# Antibody Fv variants against a Burkholderia DUF4242 protein

The target was a DUF4242 domain-containing protein from Burkholderia.

Target sequence: MNETRAWPSGNGKPVCMLRFDHAECAALTGIPFEKGVDDLDEYFAGVLVDDRVGPMQFMYYLNAPIKGVVVSVDSWVKTAHAVEVVKTRFGLAASDLYWVTSIE

Starting Fv, with VH and VL each numbered sequentially: VH: EVQLVQSGAEVKKPGSSVKVSCKASGGTFSNYGISWVRQAPGQGLEWMGGIYFNSGITNYAQKFQGRVTITADESTSTAYMELSSLRSEDTAVYYCARRRSRHPYFIFYSWGQGTLVTVSS VL: NFMLTQPHSVSESPGKTVTISCTRSSGDPDLLVVYWYQQRPGSAPTTVIYRDKSYLSGVPDRFSGSIDSSSNSASLTISGLKTEDEADYYCQSVDLSSQYRVFGGGTKLTVL

Here is the predicted structure of the unmutated complex.
Amino acid sequence: MNETRAWPSGNGKPVCMLRFDHAECAALTGIPFEKGVDDLDEYFAGVLVDDRVGPMQFMYYLNAPIKGVVVSVDSWVKTAHAVEVVKTRFGLAASDLYWVTSIE
Amino acid sequence: EVQLVQSGAEVKKPGSSVKVSCKASGGTFSNYGISWVRQAPGQGLEWMGGIYFNSGITNYAQKFQGRVTITADESTSTAYMELSSLRSEDTAVYYCARRRSRHPYFIFYSWGQGTLVTVSS
Amino acid sequence: NFMLTQPHSVSESPGKTVTISCTRSSGDPDLLVVYWYQQRPGSAPTTVIYRDKSYLSGVPDRFSGSIDSSSNSASLTISGLKTEDEADYYCQSVDLSSQYRVFGGGTKLTVL
């Protein structure tokens, strides 16, 4: 995966949270996760470009009260479409998700 | 650290509207979400809604749906909350609070100083 | 949606420990997230607890938070109470899918 690809515009919108840590998600997606700091929050993040959805950002915050990988996409992508692509591309069931956003 | 500075106190008549501003400074603005929280005299905190600055996506508490409009001007790092059809029960201190646009849990990290809005005849 | 219930007031002597509870009326136990804010009279709220104190600068080590998912509740514990801890304390939770936020009614802490 090309790490120089653009992240979702404006850091996108979160669409769902996967019941995985960053290492499990890296294995699942085949993309590298890199450490960073967002304000005071340490995270691991990776980006995967999908032909149907475009850029998909995967973020895992080390100190979040609920640990999992948040998937974000460009704000103009329909949430239901993005979630369906995530599930079908990686072979995930609904039970592999903590939540799906209700915000469009 | 991001600092939030709000517009000054307002006195309004019932039936009118108020627009409160919240300017962010002292940090990187592009990843911020801003929420609005109010507090009536002697009462607790009540969430009204919020906005992601870059995308403009808003979410409103059901109680305020239809009366509140939250907007942002990224070029000036300023968010606005407009509340219409004011009633005496809307007398409160209105706070803006910074939330993290990418953080899934949306904690409020910093708060504005508050804006007193008094609705009286 | 859900409600958060807090005791109206608690009091304790300097040097002692106090616990403030926050109980959520309903929701998925796996998705209980609680934050705590302190508000002194005449001031804006400040954030006092989010699980790991290294996350929030200026929060004394004597402030700690806990979650009890099985009872749908959270607690703020303040040890070694000081007179400057006298304030109102609010818990807040969020419905992650809707980003809807709920505050508890607040607890007035008196340090006698």

All structures and outcomes here were computed predictions, and none was tested experimentally.

## CDR-H3 and the light-chain loops

The first mutant was VH R102S, at a CDR-H3 arginine that lay against target M59. Predicted binding was essentially unchanged, and the starting design remained the running best. The serine only grazed target D38 and Y61, and VH R100 lost its salt bridge to target D39. In this background, the long side chain apparently contributed little.

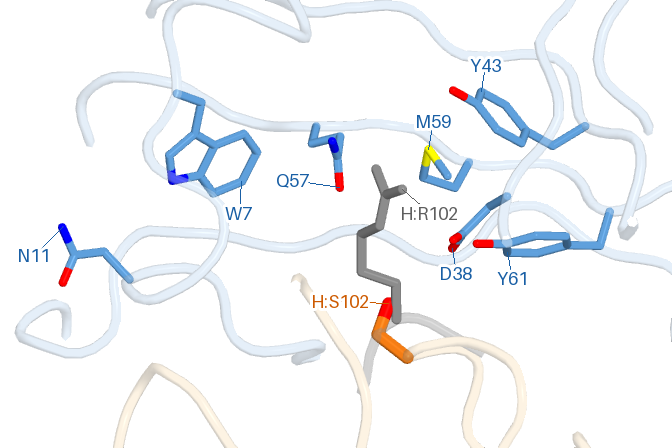
VH R102S, with the old side chain in gray, the new one in orange, and target residues including D38, M59 and Y61 in blue. These views use one predicted model apiece and draw its polar contacts as dashes; the discussion ignores those that don't recur across predictions.

In VL L32G + R51T + S98G, the main contact at stake belonged to VL R51, which hydrogen-bonded to the backbone of target A64 and rested on P65, close to the like charge of K67. VL L32 had no stable partner, and VL S98 brushed target S102 and I103. This mutant came out behind in the prediction and was dropped. It could not be placed reliably on the target. The glycines may have loosened the loops, but no single substitution could be blamed.

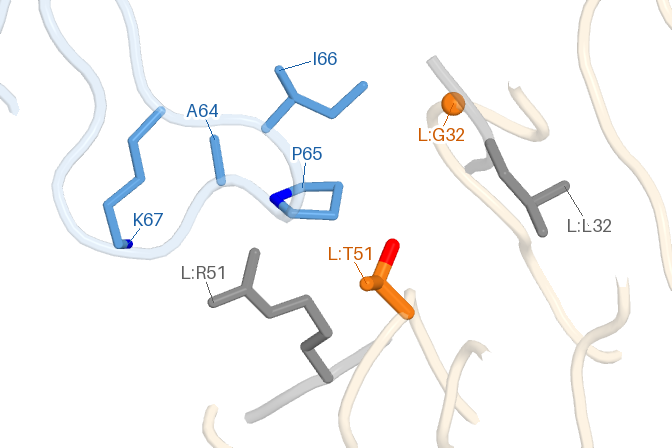
VL R51T and L32G, overlaid on the earlier pose beside target A64, P65, I66 and K67.

VL S98A changed only that CDR-L3 serine at the edge of target S102 and I103. Predicted binding improved, making this the running best. The alanine touched the same residues just as lightly, while VH P104 lost contact with target Y61, so the contacts did not explain the gain.

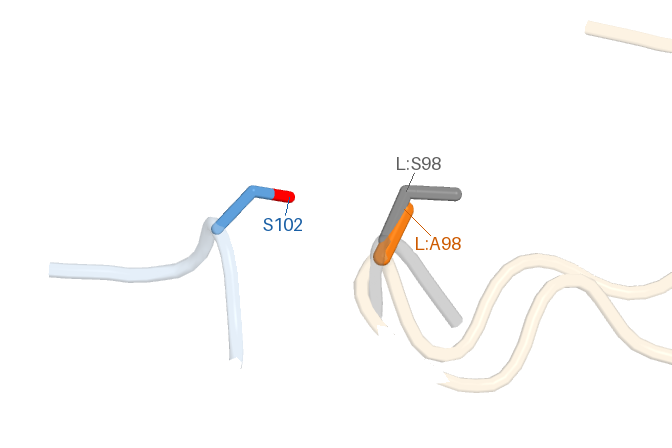
VL S98A next to target S102.

VH I107P replaced a CDR-H3 isoleucine that had no lasting contact with the target. It was predicted to be advantageous and was carried forward. The proline also stayed clear of the target, while VL R51 settled onto target P65 and VH R100 packed less against target D41. Proline restricts the backbone, so it may have helped the loop hold a suitable shape.

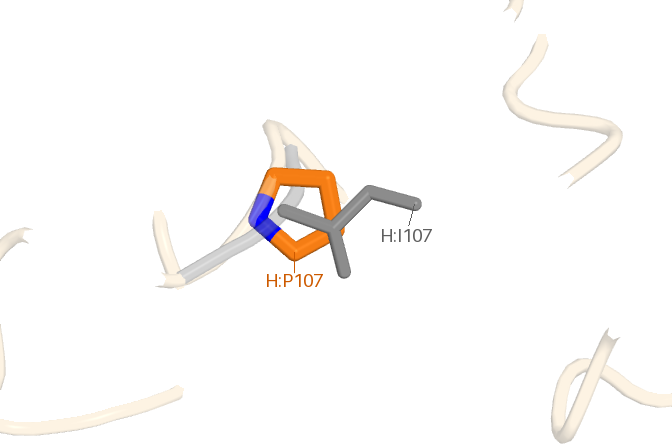
VH I107P, with no target residue near enough to be drawn.

VL R51S shortened the CDR-L2 residue lying on target P65. The substitution was predicted to be tolerated, and the running best stayed as it was. Serine made no persistent contact, suggesting that the packing there was worth little, or that losing it was offset by removing a positive charge near target K67.

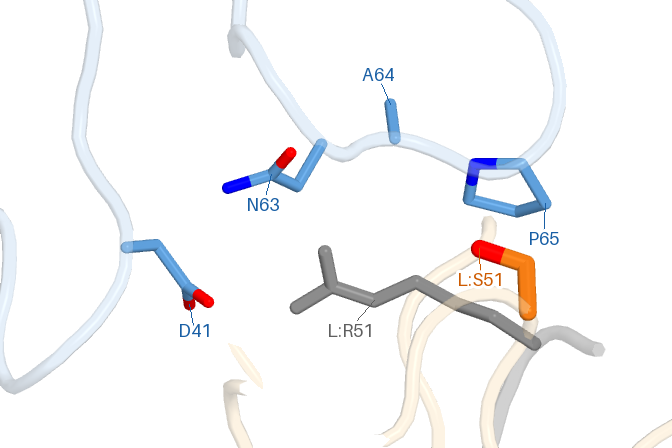
VL R51S near target D41, N63, A64 and P65.

VL R51Q + S97P altered the same arginine over target P65, together with a CDR-L3 serine whose backbone hydrogen-bonded to target T101 and S102. The pair came out ahead in the prediction and became the running best. Glutamine still covered target P65, and the proline kept the backbone bonds while adding a contact with target W99. VH Y52 also reached target P14. A rigid proline ring against tryptophan was a plausible source of the gain, although neither substitution was tested alone.

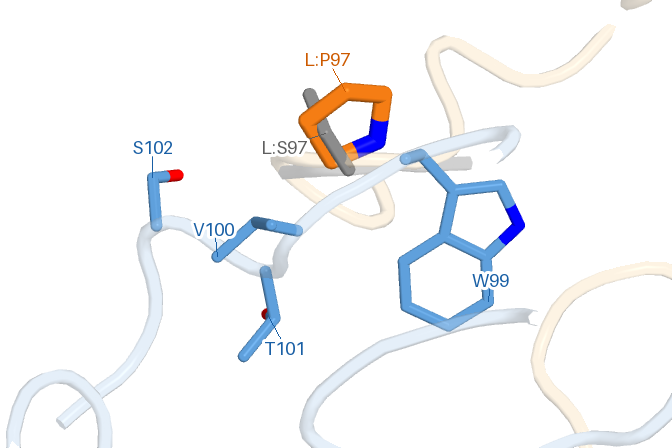
VL S97P alongside target W99, V100, T101 and S102.

VH R102F + VL P97L exchanged the arginine on target M59 and the proline on target W99 for larger or more hydrophobic residues. Predicted binding was sharply reduced, and neither was kept. The pose shifted, with the phenylalanine lying on target G12, K13 and P14 and VH R100 losing its salt bridge to target D41. The leucine retained the backbone bonds but not the packing on target W99. Either substitution could have been responsible.

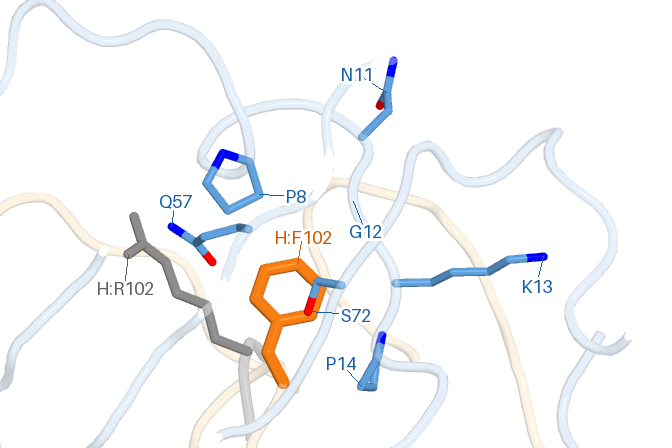
VH R102F among target residues including G12, K13 and P14.

Next came VL L32F + Y35F + Q51R. VL L32 had no regular contact, VL Y35 skimmed target P65, and VL Q51 sat against that same proline. The combination was superior by the score and took over as the running best. Neither phenylalanine engaged the target consistently, and the restored arginine lay on target P65. Across the interface, VH S55 now met target G12 and hydrogen-bonded to its backbone. The benefit may have come indirectly, through the seating of the loops, and could not be assigned to one substitution.

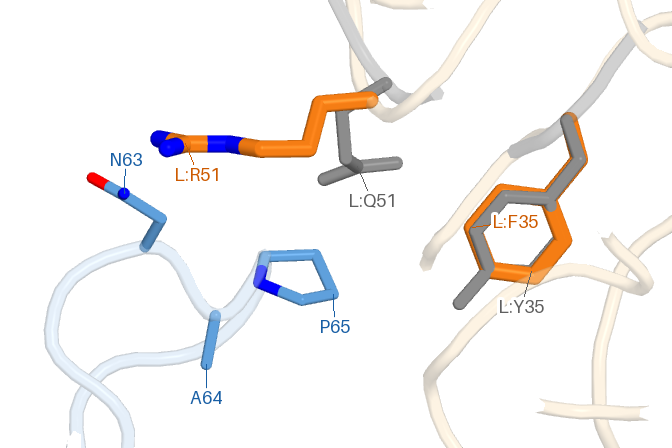
VL Q51R and Y35F beside target N63, A64 and P65.

## CDR-H3 at the acidic patch

VH R102I removed an arginine that, in this running best, lay against target N11 and M59, formed a salt bridge with D38, and hydrogen-bonded through its backbone to Y61. The substitution was predicted to impair binding severely and was discarded. Isoleucine made only glancing contact with target P14 and S72, and VH H103 came off target M59. A short, branched hydrocarbon probably could not replace the arginine's reach or charge. Serine had been tolerated earlier, but in a design that lacked this salt bridge.

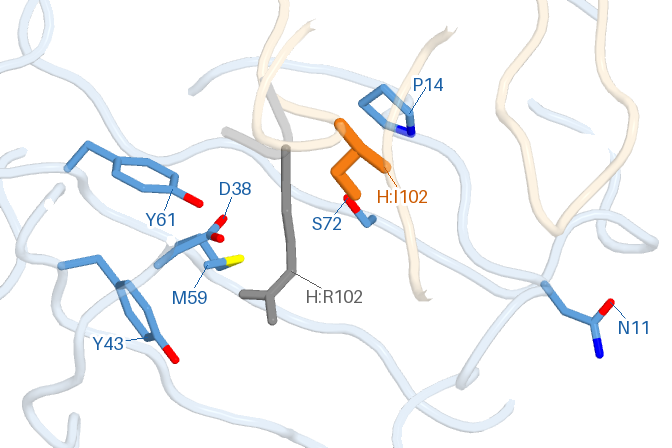
VH R102I with surrounding target residues, including P14, D38, M59 and S72.

VH R102Y put a large, polar aromatic in place of the same arginine paired with target D38. It fell far behind the running best in the prediction. Tyrosine packed against target N11, Q57 and M59 and hydrogen-bonded to the N11 backbone, while VH R100 picked up target D38 and VH S55 lost target G12. Filling the space was evidently not enough, even with a neighbour taking over the salt bridge.

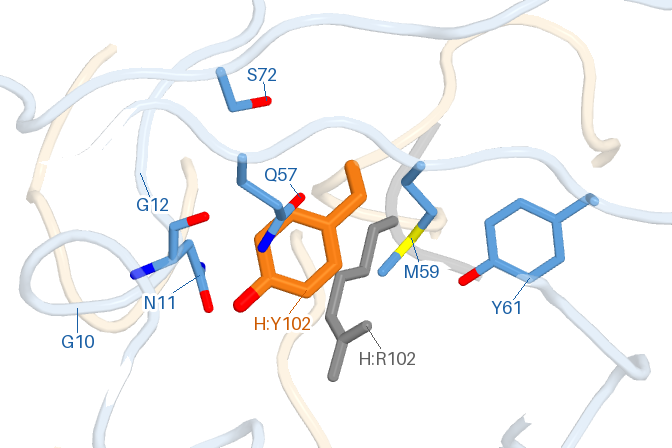
VH R102Y near target N11, Q57, M59 and Y61.

One position earlier, VH S101Y enlarged a serine that sat against target Y61. This was predicted to be highly damaging, so serine stayed. The tyrosine reached target N11 and hydrogen-bonded to the backbones of G10 and G12, but VH R102 lost its salt bridge to target D38. Accommodating the ring seemed to cost more than the new bonds returned.

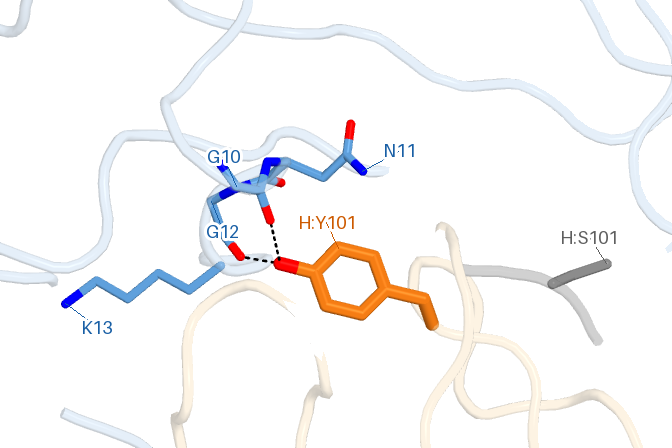
VH S101Y by target G10, N11, G12 and K13, with the old binder overlaid on the new pose.

VH R100E reversed the charge of a residue that lay along target D39 and formed a salt bridge with D41. Predicted binding was greatly reduced, and the arginine was retained. The glutamate touched target L40 but placed its negative charge near D39. Repulsion on an acidic surface, added to the lost salt bridge, was the likely cause.

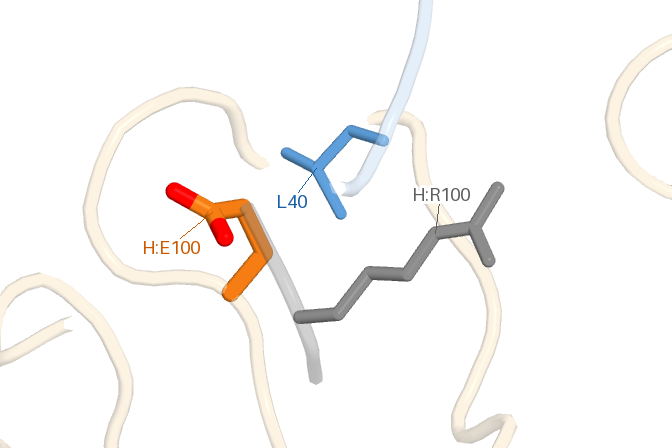
VH R100E beside target L40, with the old binder superimposed on the new pose.

VH R102H introduced an imidazole where arginine had spanned target N11, D38 and M59. The mutant was inferior by the score and was set aside. Histidine only brushed target N11, P14, Q57 and S72, and VH H103 and Y105 both lost packing. Being shorter and mostly uncharged at neutral pH, it was presumably a poor partner for target D38.

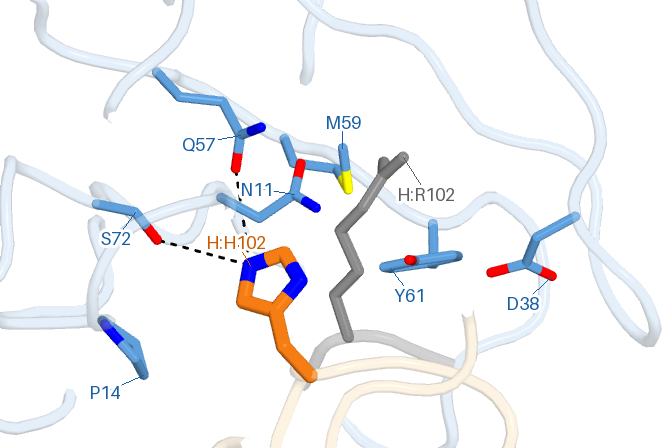
VH R102H amid target residues including N11, D38, Q57 and M59.

VH R102L + VL D28Y replaced that salt-bridging arginine along with a CDR-L1 aspartate at the fringe of target R19. The prediction put this mutant far behind, leaving the running best in place. Leucine scarcely reached target G12, P14 and S72, the tyrosine found no stable partner, and VH H103 again left target M59. The resemblance to VH R102I pointed to the lost arginine, though a cost from the VL substitution could not be excluded.

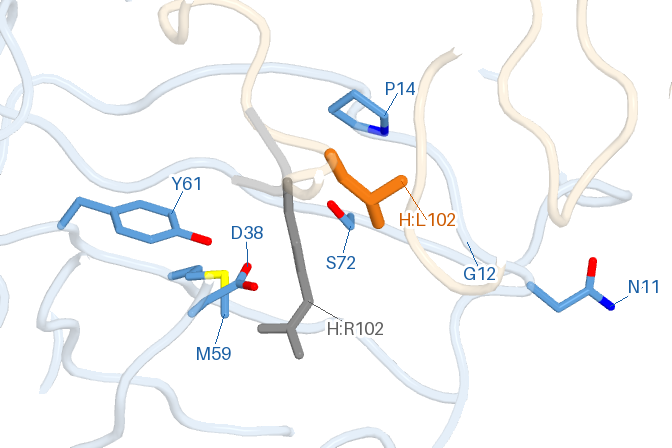
VH R102L with nearby target residues, among them G12, P14, D38 and M59.

## Across CDR-L3, CDR-H3 and CDR-H2

VL Q99W changed a glutamine that hydrogen-bonded to target T101 and leaned on I103. Predicted binding stayed about level, and the substitution was not adopted. Tryptophan preserved both interactions and added packing on target P14 and T101. Meanwhile VH S55 lost target G12 and VL R51 lost target P65, so gains and losses may have cancelled.

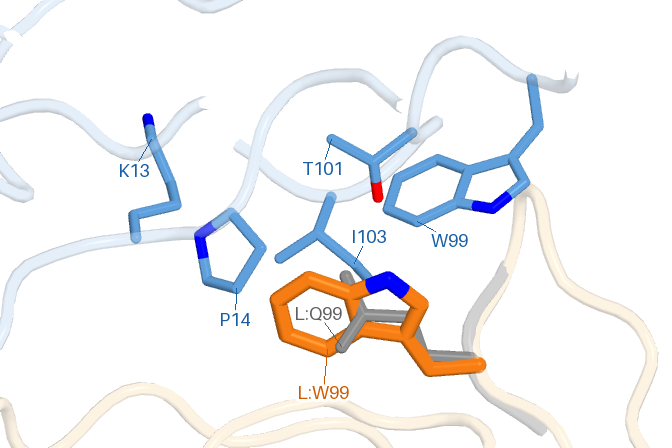
VL Q99W near target K13, P14, W99, T101 and I103.

VH S101R brought another positive charge into CDR-H3, in place of the serine against target Y61. It was predicted to impair binding and was not kept. The arginine formed salt bridges with target D39 and D41 and still touched Y61, but VH R102 came away from target N11. VH R98 and R100 already served those aspartates, so the extra charge may have been redundant. As with tyrosine here, a large side chain appeared to disturb its neighbour.

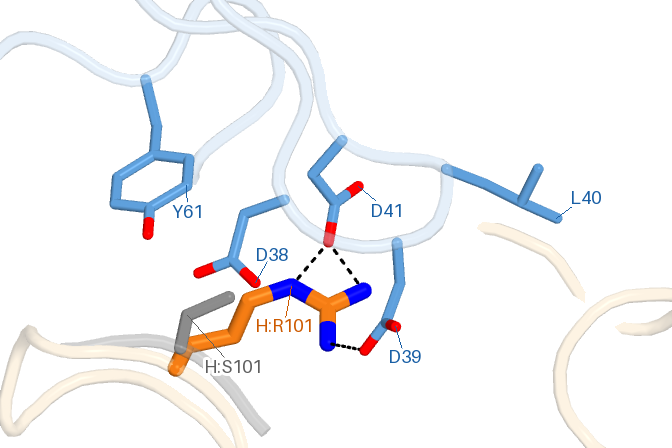
VH S101R beside target D38, D39, L40, D41 and Y61.

VH S55R lengthened the CDR-H2 serine that nestled against target G12 and hydrogen-bonded to its backbone. Predicted binding was reduced, and serine was retained. The arginine lay on target G10 instead, without that hydrogen bond, and VH Y52 lost target P14. A small hydroxyl side chain probably allowed a closer approach to this glycine-rich loop.

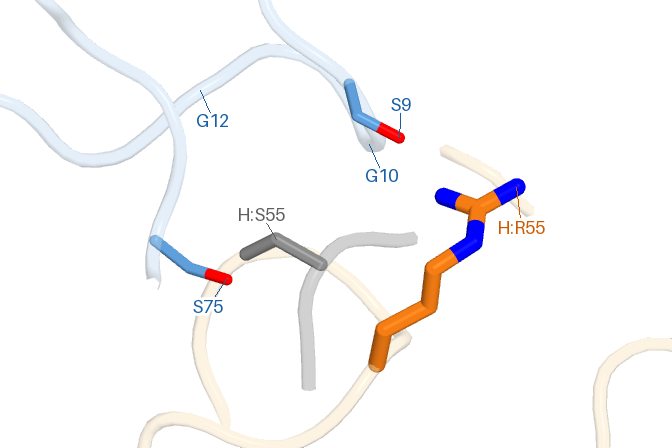
VH S55R near target S9, G10, G12 and S75.

## The whole interface

The best design overall carried VH I107P and VL L32F + Y35F + S97P + S98A, with VL R51 back as it began. Its predicted binding was greatly improved over the start.

Its sequence: VH: EVQLVQSGAEVKKPGSSVKVSCKASGGTFSNYGISWVRQAPGQGLEWMGGIYFNSGITNYAQKFQGRVTITADESTSTAYMELSSLRSEDTAVYYCARRRSRHPYFPFYSWGQGTLVTVSS VL: NFMLTQPHSVSESPGKTVTISCTRSSGDPDLFVVFWYQQRPGSAPTTVIYRDKSYLSGVPDRFSGSIDSSSNSASLTISGLKTEDEADYYCQSVDLPAQYRVFGGGTKLTVL

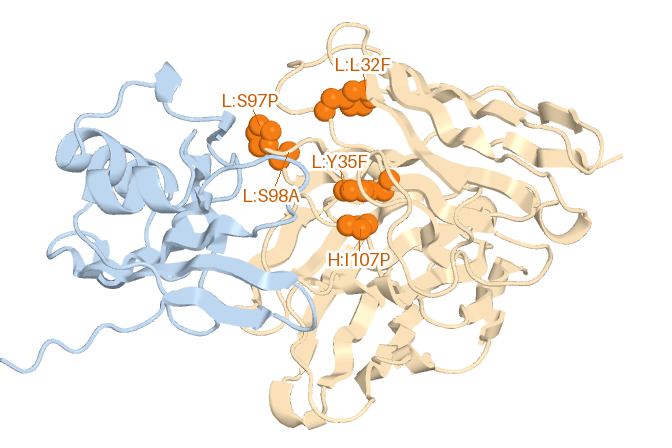
The whole final complex, with the target in pale blue, the binder in pale orange and the side chains that differ from the start as orange spheres.

The predictions favored well-placed positive charge against the target's acidic patch, with VH R98, R100 and R102 paired with target D39, D41 and D38, respectively. VH R98 was never varied, but reversing the charge at VH 100 was costly, as was every replacement of VH R102 once its salt bridge had formed. Beside this patch, the rings of VH H103 to F106, also never varied, covered a largely hydrophobic surface including target M59, Y61, P65, V70 and W99.

On the light-chain side, the favored design had proline at VL 97, lying on target W99 with its backbone bonded to T101 and S102. Alanine at VL 98 and proline at VH 107 each improved predicted binding with little or no direct contact, perhaps by shaping their loops. VL 51 and VL 99 allowed some variation.

Small serines were preferred at VH 55 and VH 101, against target G12 and Y61. The predictions argued against bulk at either position, against negative charge facing the aspartates, and against trading a salt-bridging arginine for a hydrophobic or aromatic residue, even when the replacement made contacts of its own.